The target was the gliding motility lipoprotein GldH from an unclassified Bacteroidota: MIIRKAKTFYLLAVCIFLLSSCDNKRYFEEYTEIPGQSWNRANILKYNVNISDTKMPFNIFLDIRNSGKYNYSNIYVFLKTQSPDNIVRIDTIQCVIADDNGRWLGKGIGDLWDNQILLRRNVVFPDTGNYIFEIEQAMREEVLEHISDVGIRIEKAIAN

The starting design was an 80-residue minibinder: QPPRKYQLPFELPDDLTPEEREIVERAFAPPDPDDDEVYEVLGPPLNAAATKFMLMRKEKPEEYKGLSDAELLKKFLALR

In silico complex, binder last:
Amino acid sequence: MIIRKAKTFYLLAVCIFLLSSCDNKRYFEEYTEIPGQSWNRANILKYNVNISDTKMPFNIFLDIRNSGKYNYSNIYVFLKTQSPDNIVRIDTIQCVIADDNGRWLGKGIGDLWDNQILLRRNVVFPDTGNYIFEIEQAMREEVLEHISDVGIRIEKAIAN
Amino acid sequence: QPPRKYQLPFELPDDLTPEEREIVERAFAPPDPDDDEVYEVLGPPLNAAATKFMLMRKEKPEEYKGLSDAELLKKFLALR
């Protein structure tokens, strides 16, 4: 009886611990897998983010997952942002993904490297509604090779 | 592994002065979000000069028809 209760309590404690290890900051995160790791300039990635809080600050990231075969230390993208009132802004962003020695800066898993490029911190959305983010690769090549996934992450700017 | 090279999204002219090169490098620099101020989502533009340059052909295709990236950049820098 006592040993079985302790085992049951331990199992419950492990489950609670696993649940509390969730990413509590995440408000939105979505990756798009790039077919064949061949990112055509015409393949504009779109993300619809519904915002329901106009007072909480957020941090905004681009997610880029490259393979070890990627040719450059950086990636330029256009980020087009459309607010619910149809105001549009385009930003040109350099994502640095390798250092001067050619070492990948991202977190490695197998032959892929995950980069989270912090764009802006402590951003407050002025209106509730649907915000549309579009990402276009802005390198010189029509097809940018060896990019596995691209995405957007928006997280709450709060302490865990 | 082979050296990884930095690449601009356009061809850079060979004959830029050091000052002109620094202007371009600053305009196309990566984000520096070390700012504690609270902003609205569409706060100050990131890389506004770079975006203006990169969109020149799209916004006025007939005016810039036939210009190389190097020629277009020289026009852009002359407006500064």

The site spanned target strands carrying Tyr76, Arg89 to Val96 and Leu118 to Val124, together with loops around Ser73, Gly102 and Arg140. The binder covered it with two long loops and parts of two helices. All structures and outcomes here were computed, not measured. Each mutant was made from the best design so far, its parent, and compared with it.

## Mutant 1: Asp35Gly

Binder Asp35, in a loop, only grazed target Arg121 and Asn122. When introduced into this binder, Asp35Gly had essentially no effect on predicted binding and was not kept. Glycine grazed the same residues, suggesting that the carboxylate had contributed little.

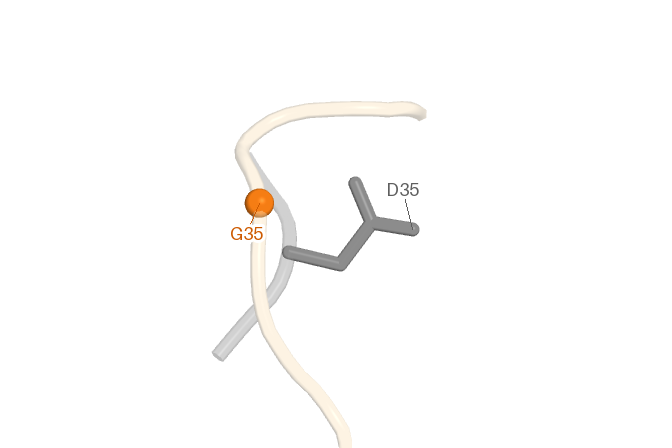
Asp35Gly, with the old side chain gray and the new one orange; target residues, blue in close-ups, are too distant to appear here. Dashes in these pictures mark polar contacts in a single prediction; the description keeps to bonds found in a majority of the models.

## Mutant 2: Phe28Ala

Phe28, in the binder's first helix, lay against target Tyr76 and made backbone hydrogen bonds to Tyr76 and Gln94. Phe28Ala was predicted to destabilize the complex severely and was dropped. Alanine held no steady contact, the pose shifted, and binder Pro30 left target Gln94 and Val96. The ring probably positioned this whole segment.

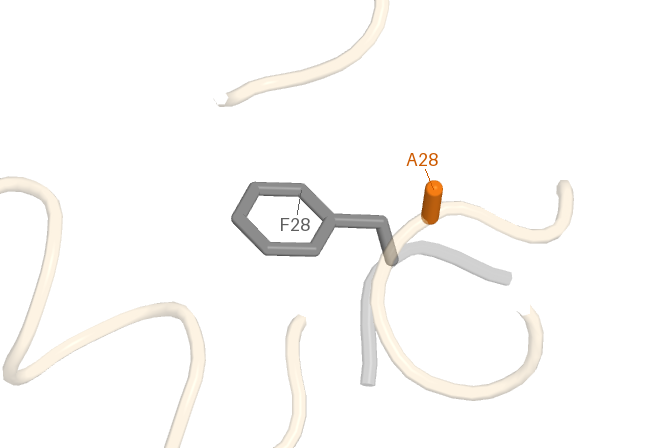
Phe28Ala, with the old binder laid onto the new pose and no target residue near enough to draw.

## Mutant 3: Pro30Gln

Binder loop residue Pro30 rested on target Gln94 and Val96. Judged against the parent, the predicted effect of Pro30Gln was neutral, and the parent stayed. Glutamine hydrogen-bonded to the Gln94 backbone, while binder Phe28 lost its backbone bonds to the target, so gains and losses may have cancelled.

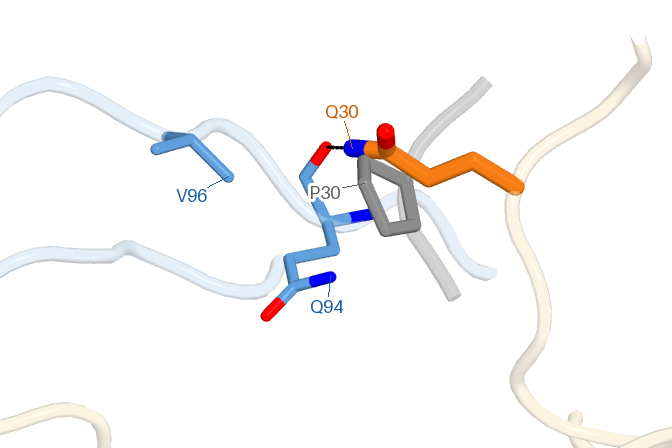
Pro30Gln beside target Gln94 and Val96.

## Mutant 4: Phe10Val+Phe28Leu+Thr51Glu

The backbone of binder Phe10 bonded to target Arg140, and Phe28 leaned on target Tyr76. Thr51, in the second helix, touched target Ile90 and hydrogen-bonded to Thr92. From what the model said, Phe10Val+Phe28Leu+Thr51Glu likely diminished binding greatly, and it was discarded. The binder could no longer be placed reliably. Losing the Phe28 ring was a plausible cause, given the alanine result, but any of the three mutations could have contributed.

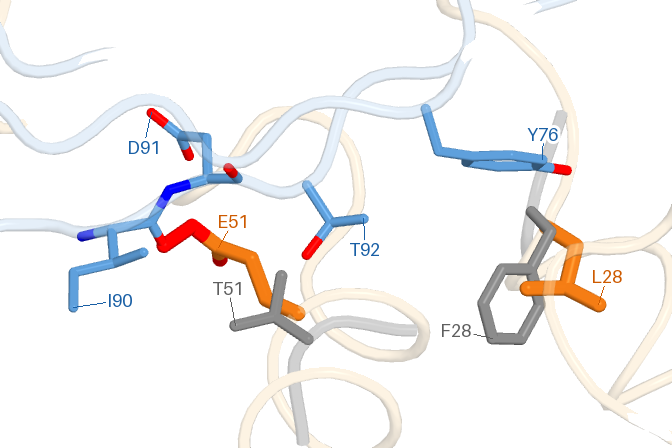
Thr51Glu and Phe28Leu with target Tyr76, Ile90, Asp91 and Thr92.

## Mutant 5: Glu37Thr+Pro44Tyr

In the binder's central loop, Glu37 brushed target Arg121 and Asn122, and the Pro44 backbone bonded to target Arg120. Introducing Glu37Thr+Pro44Tyr impaired predicted binding, so the pair was dropped. Neither new residue engaged steadily, and binder Tyr39 lost its backbone pairing with target Asn122. Proline's rigidity may have helped shape the loop, though it was not tested separately.

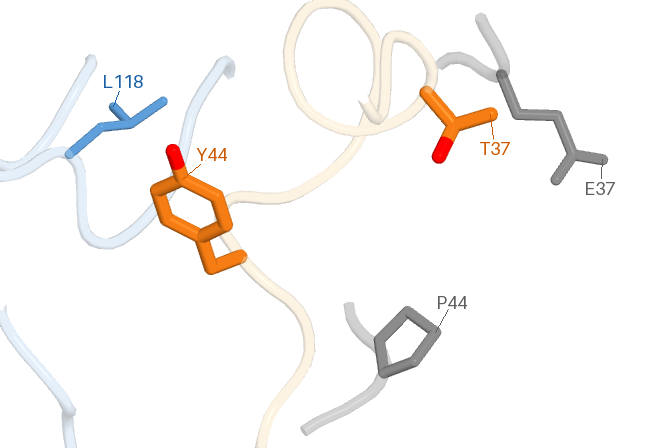
Pro44Tyr and Glu37Thr with target Leu118, the old binder laid onto the new pose.

## Mutant 6: Gln7Tyr+Phe10Tyr+Thr51Tyr

Binder Gln7 nestled among target Tyr72, Met139 and Arg140, and both it and the Phe10 backbone hydrogen-bonded to that arginine. Thr51 bonded to target Thr92. Gln7Tyr+Phe10Tyr+Thr51Tyr destabilized the modelled complex and was not kept. Tyr7 lay against target Tyr76 and Arg140, Tyr51 against target Phe78 and Ile90, and Tyr10 found no steady partner. Aromatic packing apparently failed to repay the lost hydrogen bonds.

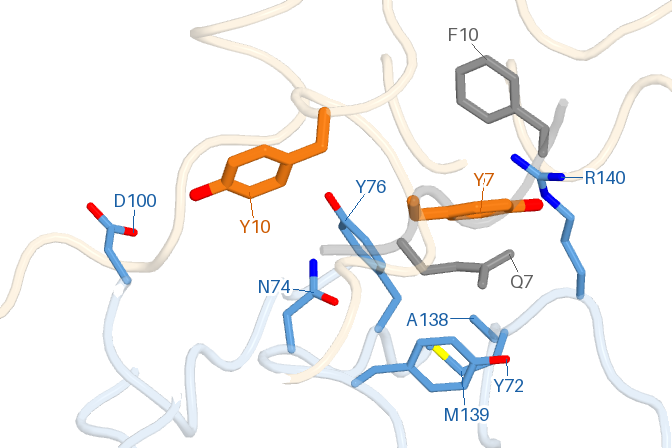
Gln7Tyr and Phe10Tyr among target residues including Tyr72, Tyr76, Met139 and Arg140.

## Mutant 7: Gln1Tyr+Pro30Gly+Glu40Leu

Binder Gln1 had no steady partner, Pro30 sat on target Gln94 and Val96, and Glu40 skimmed target Val123, Val124 and Pro126. The effect of Gln1Tyr+Pro30Gly+Glu40Leu was a reduction in predicted binding, and the parent stayed. Tyr1 reached target Gly102 and Arg103, but Gly30 disengaged and Leu40 merely grazed target Arg120. Binder Pro31 and Pro33 also lost packing, perhaps because glycine loosened the loop.

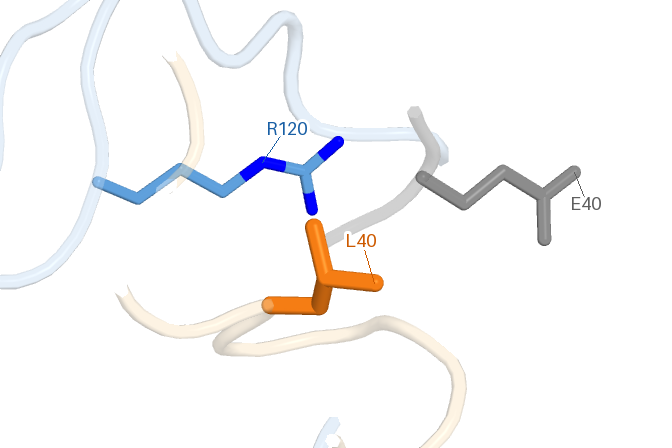
Glu40Leu near target Arg120, the old binder laid onto the new pose.

## Mutant 8: Pro9Leu

Pro9, in the binder's N-terminal loop, sat against target Tyr76. According to the model, Pro9Leu likely diminished binding sharply, and it was discarded. No reliable pose remained to inspect. Proline both restrains the backbone and stacks well on aromatic rings, and either property may have mattered.

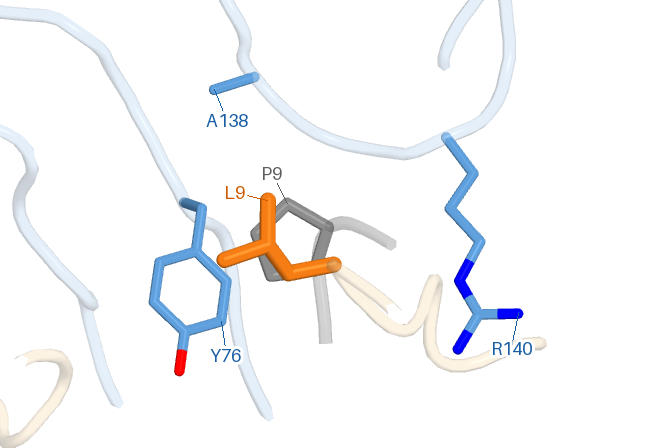
Pro9Leu laid onto the parent's pose, with target Tyr76, Ala138 and Arg140.

## Mutant 9: Ala29Ile

Binder loop residue Ala29 scarcely reached target Gln94. Once introduced, Ala29Ile impaired predicted binding and was dropped. Isoleucine found no lasting contact, and neighbouring Pro30 and Pro31 lost packing against target Gln94, Val96 and Ile93. A bulky, branched residue probably disturbed the loop's path.

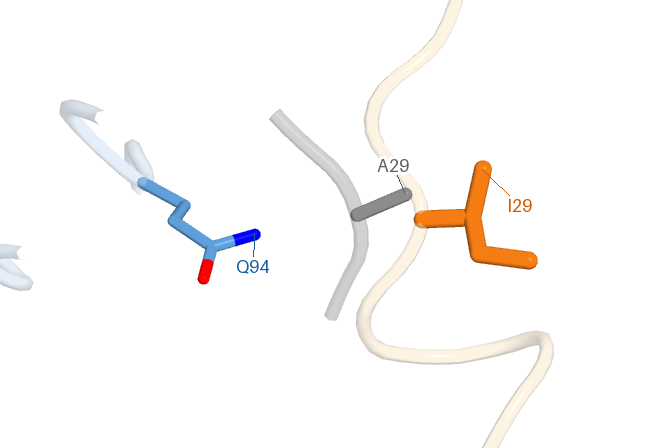
Ala29Ile beside target Gln94.

## Mutant 10: Leu46Arg

Binder loop residue Leu46 lay among target Asp91, Ile93 and Arg120, its backbone bonded to Asp91. Leu46Arg left the predicted stability of the complex about unchanged and was not kept. Arginine preserved the backbone bond but lost the packing. New bonds from binder Asn47 and Thr51 to target Asp91 may have compensated.

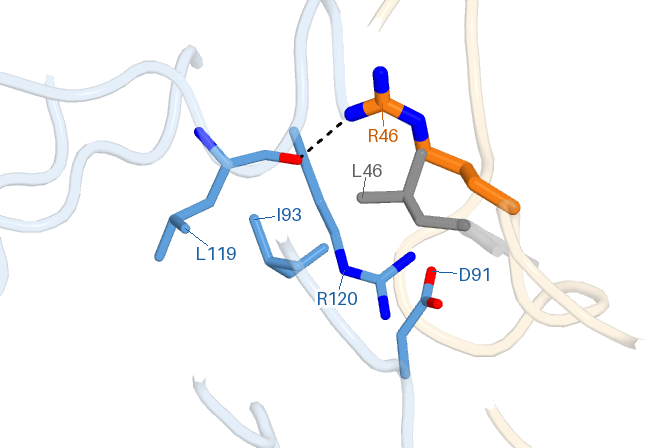
Leu46Arg with target Asp91, Ile93, Leu119 and Arg120.

## Mutant 11: Tyr6Lys

Tyr6, in the binder's N-terminal loop, touched target Asn74 and Gln94 and hydrogen-bonded to Tyr76. The effect of Tyr6Lys on predicted binding was an improvement, and this mutant became the parent. Lysine stayed against Asn74 and added a backbone bond to target Ser73, while binder Arg4 gained contact with target Tyr72. Removing the ring may have let this stretch settle more comfortably.

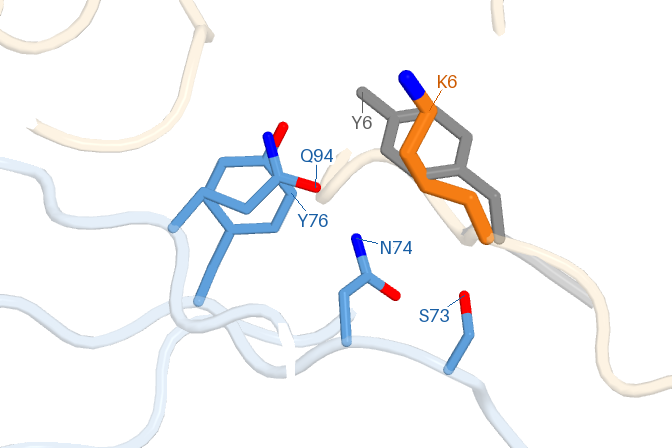
Tyr6Lys with target Ser73, Asn74, Tyr76 and Gln94.

## Mutant 12: Arg4Ala+Lys5Asn+Leu42Glu

Binder Arg4 bonded to the target backbone at Gly68, Tyr70 and Gly102, Lys5 paired backbones with target Ser73, and Leu42 touched target Thr81, Ser83, Ile87 and Arg89. By the model's account, Arg4Ala+Lys5Asn+Leu42Glu likely had little effect on binding, so the parent stayed. Ala4 nearly lost touch, Asn5 kept the pairing, and Glu42 bonded to target Ser83 but approached the like charges of Asp85 and Asp127. New packing of binder Pro2 against target Gly102 to Trp104 perhaps offset the losses.

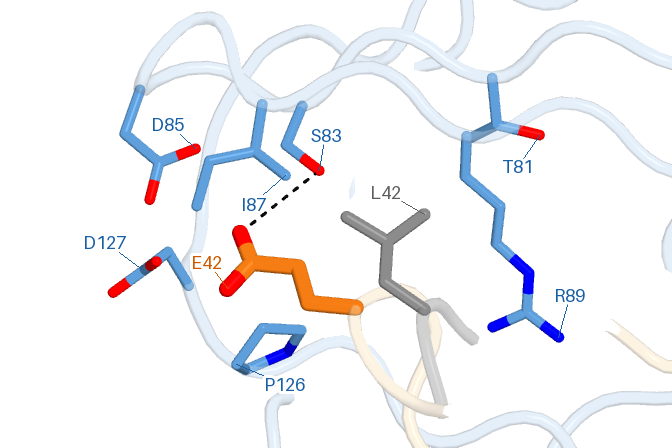
Leu42Glu among target residues including Ser83, Asp85, Ile87, Pro126 and Asp127.

## Mutant 13: Arg4Phe+Leu46Ile

Besides its hydrogen bonds, binder Arg4 lay along target Tyr72, Ser73 and Trp104, while Leu46 now touched target Asp91, Leu119 and Arg120. Arg4Phe+Leu46Ile stabilized the modelled complex, and both mutations were carried forward. Phe4 rested on target Gly102. Ile46 retained leucine's contacts and added backbone pairing with target Thr92. Isoleucine's preference for extended backbones may have suited this strand, but neither mutation could be credited alone.

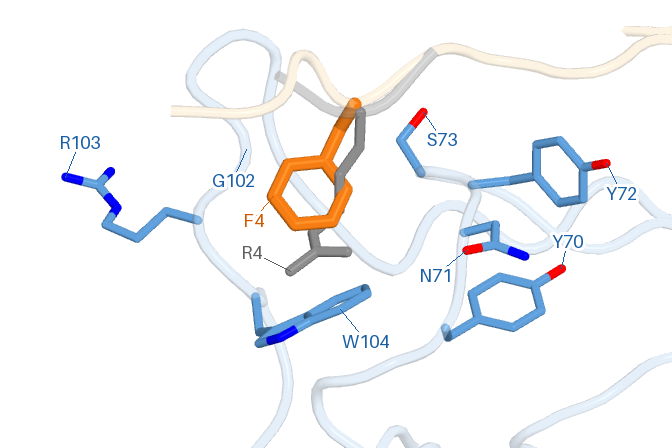
Arg4Phe with target Tyr70 to Ser73 and Gly102 to Trp104.

## Mutant 14: Ala50Arg

Ala50, in the binder's second helix, abutted target Thr92. Against the parent, Ala50Arg was neutral for predicted binding and was not kept. Arginine hydrogen-bonded to Thr92, but the pose shifted and binder Pro30 and Pro31 lost packing, apparently an even trade.

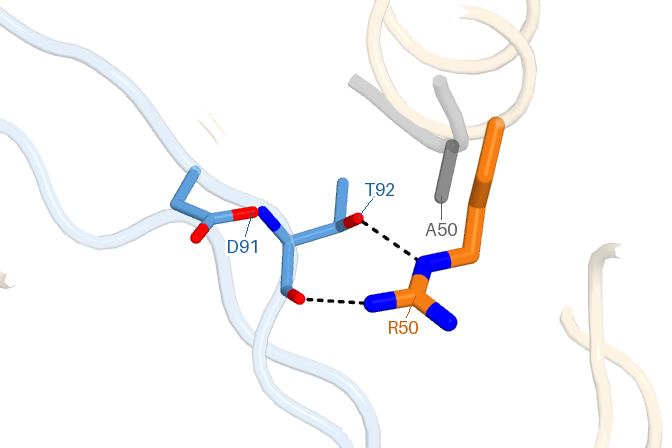
Ala50Arg beside target Asp91 and Thr92.

## Mutant 15: Phe10Tyr

Binder Phe10 met target Arg140 through a backbone hydrogen bond. Introduced alone, Phe10Tyr impaired predicted binding and was dropped. Tyrosine only grazed Arg140, and binder Thr51 lost its backbone bond to target Thr92. The contacts did not explain why an added hydroxyl should do this.

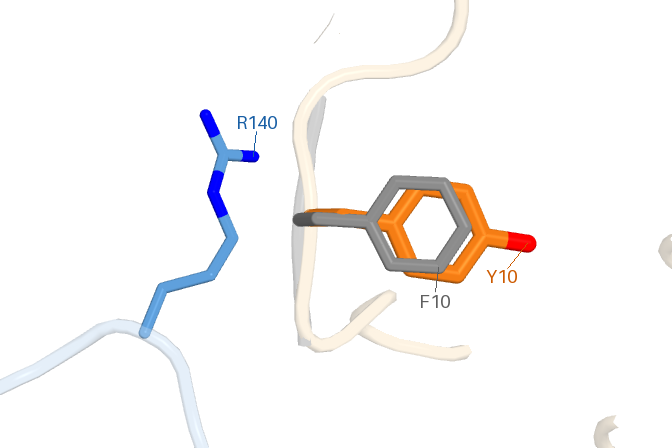
Phe10Tyr beside target Arg140.

## Mutant 16: Pro31Gln+Glu40Leu+Ile46Arg

Binder Pro31 covered target Ile93 and Leu119, Glu40 now touched target Pro126, and Ile46 bonded to target Asp91 and Thr92. Pro31Gln+Glu40Leu+Ile46Arg was predicted to destabilize the complex, and the parent stayed. Gln31 bonded to the Leu119 backbone, Leu40 made only glancing contacts, and Arg46 lost its bonds and sat near target Arg120. Charge repulsion was plausible, but arginine had been tolerated here earlier, so the accompanying mutations or the loss of isoleucine probably mattered too.

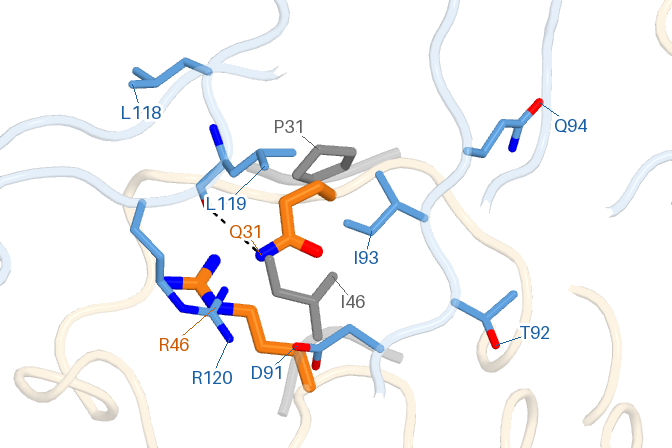
Ile46Arg and Pro31Gln with target Asp91 to Gln94 and Leu118 to Arg120.

## Mutant 17: Leu8Tyr+Asp36Ser+Glu40Ser

Binder Leu8 touched target Tyr76 and made a backbone bond to Arg140, Asp36 had no steady partner, and Glu40 leaned on target Pro126. From what the model said, Leu8Tyr+Asp36Ser+Glu40Ser likely enhanced binding, and it became the parent. None of the new residues did more than graze the target. Elsewhere, binder Asp34 gained a salt bridge to target Arg121, and Val41 and Leu42 reached target Ile60 and Pro126, although binder Val38 and Tyr39 lost contacts. The benefit seemed indirect, perhaps a resettling of the loop.

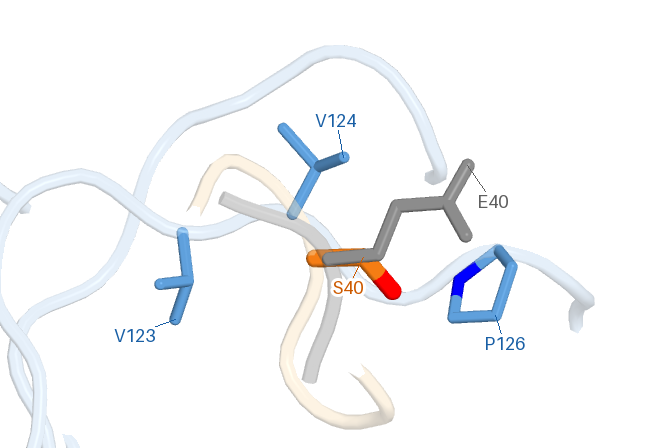
Glu40Ser with target Val123, Val124 and Pro126.

## Mutant 18: Lys6Gly

Binder Lys6 rested against target Asn74. In this binder, Lys6Gly had no appreciable effect on predicted binding and was not kept. Glycine made a backbone bond to target Ser73, while its neighbours lost some packing. The earlier gain here therefore probably owed more to removing tyrosine than to adding a charge.

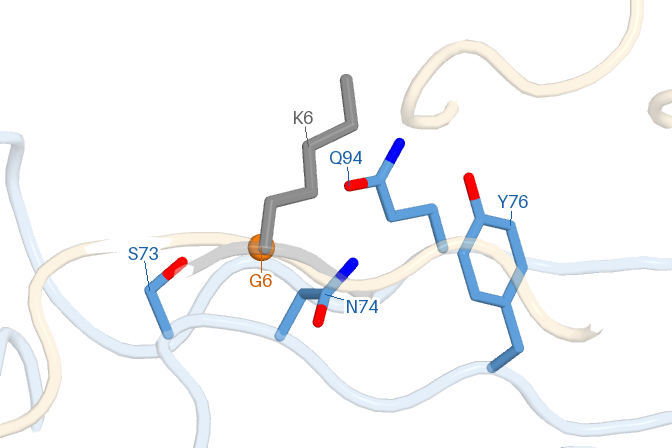
Lys6Gly with target Ser73, Asn74, Tyr76 and Gln94.

## The final design

The best design was mutant 17, predicted to bind far better than the start and carrying Arg4Phe+Tyr6Lys+Leu8Tyr+Asp36Ser+Glu40Ser+Leu46Ile: QPPFKKQYPFELPDDLTPEEREIVERAFAPPDPDDSEVYSVLGPPINAAATKFMLMRKEKPEEYKGLSDAELLKKFLALR

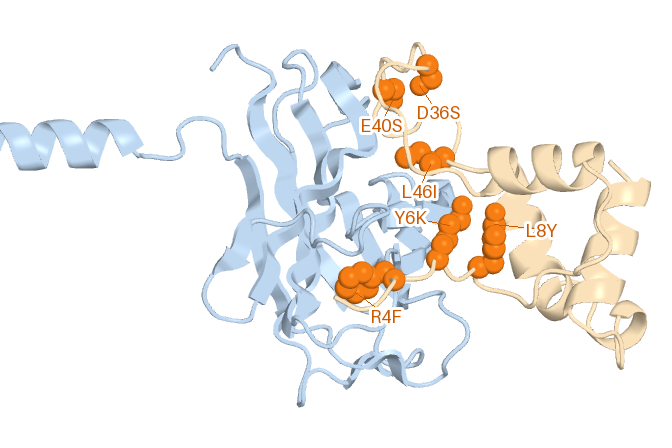
The final complex, with the target pale blue, the binder pale orange and side chains that differ from the start as orange spheres.

## What this target wanted

The predictions favored rings against target Tyr76, supplied by binder Pro9 and Phe28; replacing either alone was very costly. Nearby they favored phenylalanine over tyrosine at binder position 10, and the best design retained Gln7 against target Tyr72, Met139 and Arg140. Position 6 did better with lysine than tyrosine, and glycine served about as well as lysine.

Much of the remaining interface ran through the backbone, pairing binder Lys5 with target Ser73, Tyr39 and Val41 with target Val124, and Ile46 with target Thr92. Hydrophobic Phe4 and Ile46 were favored together, as were Tyr8, Ser36 and Ser40. Binder Thr51 offered a small hydroxyl-bearing side chain to target Thr92.

The predictions argued against isoleucine's bulk in place of binder Ala29. Less certainly, since these changes came only in combinations, they disfavored glycine at binder position 30, leucine at 40, and replacing Pro31, Pro44 or Thr51. New hydrogen bonds from positions 30 and 50 brought no predicted gain when existing packing was lost in exchange.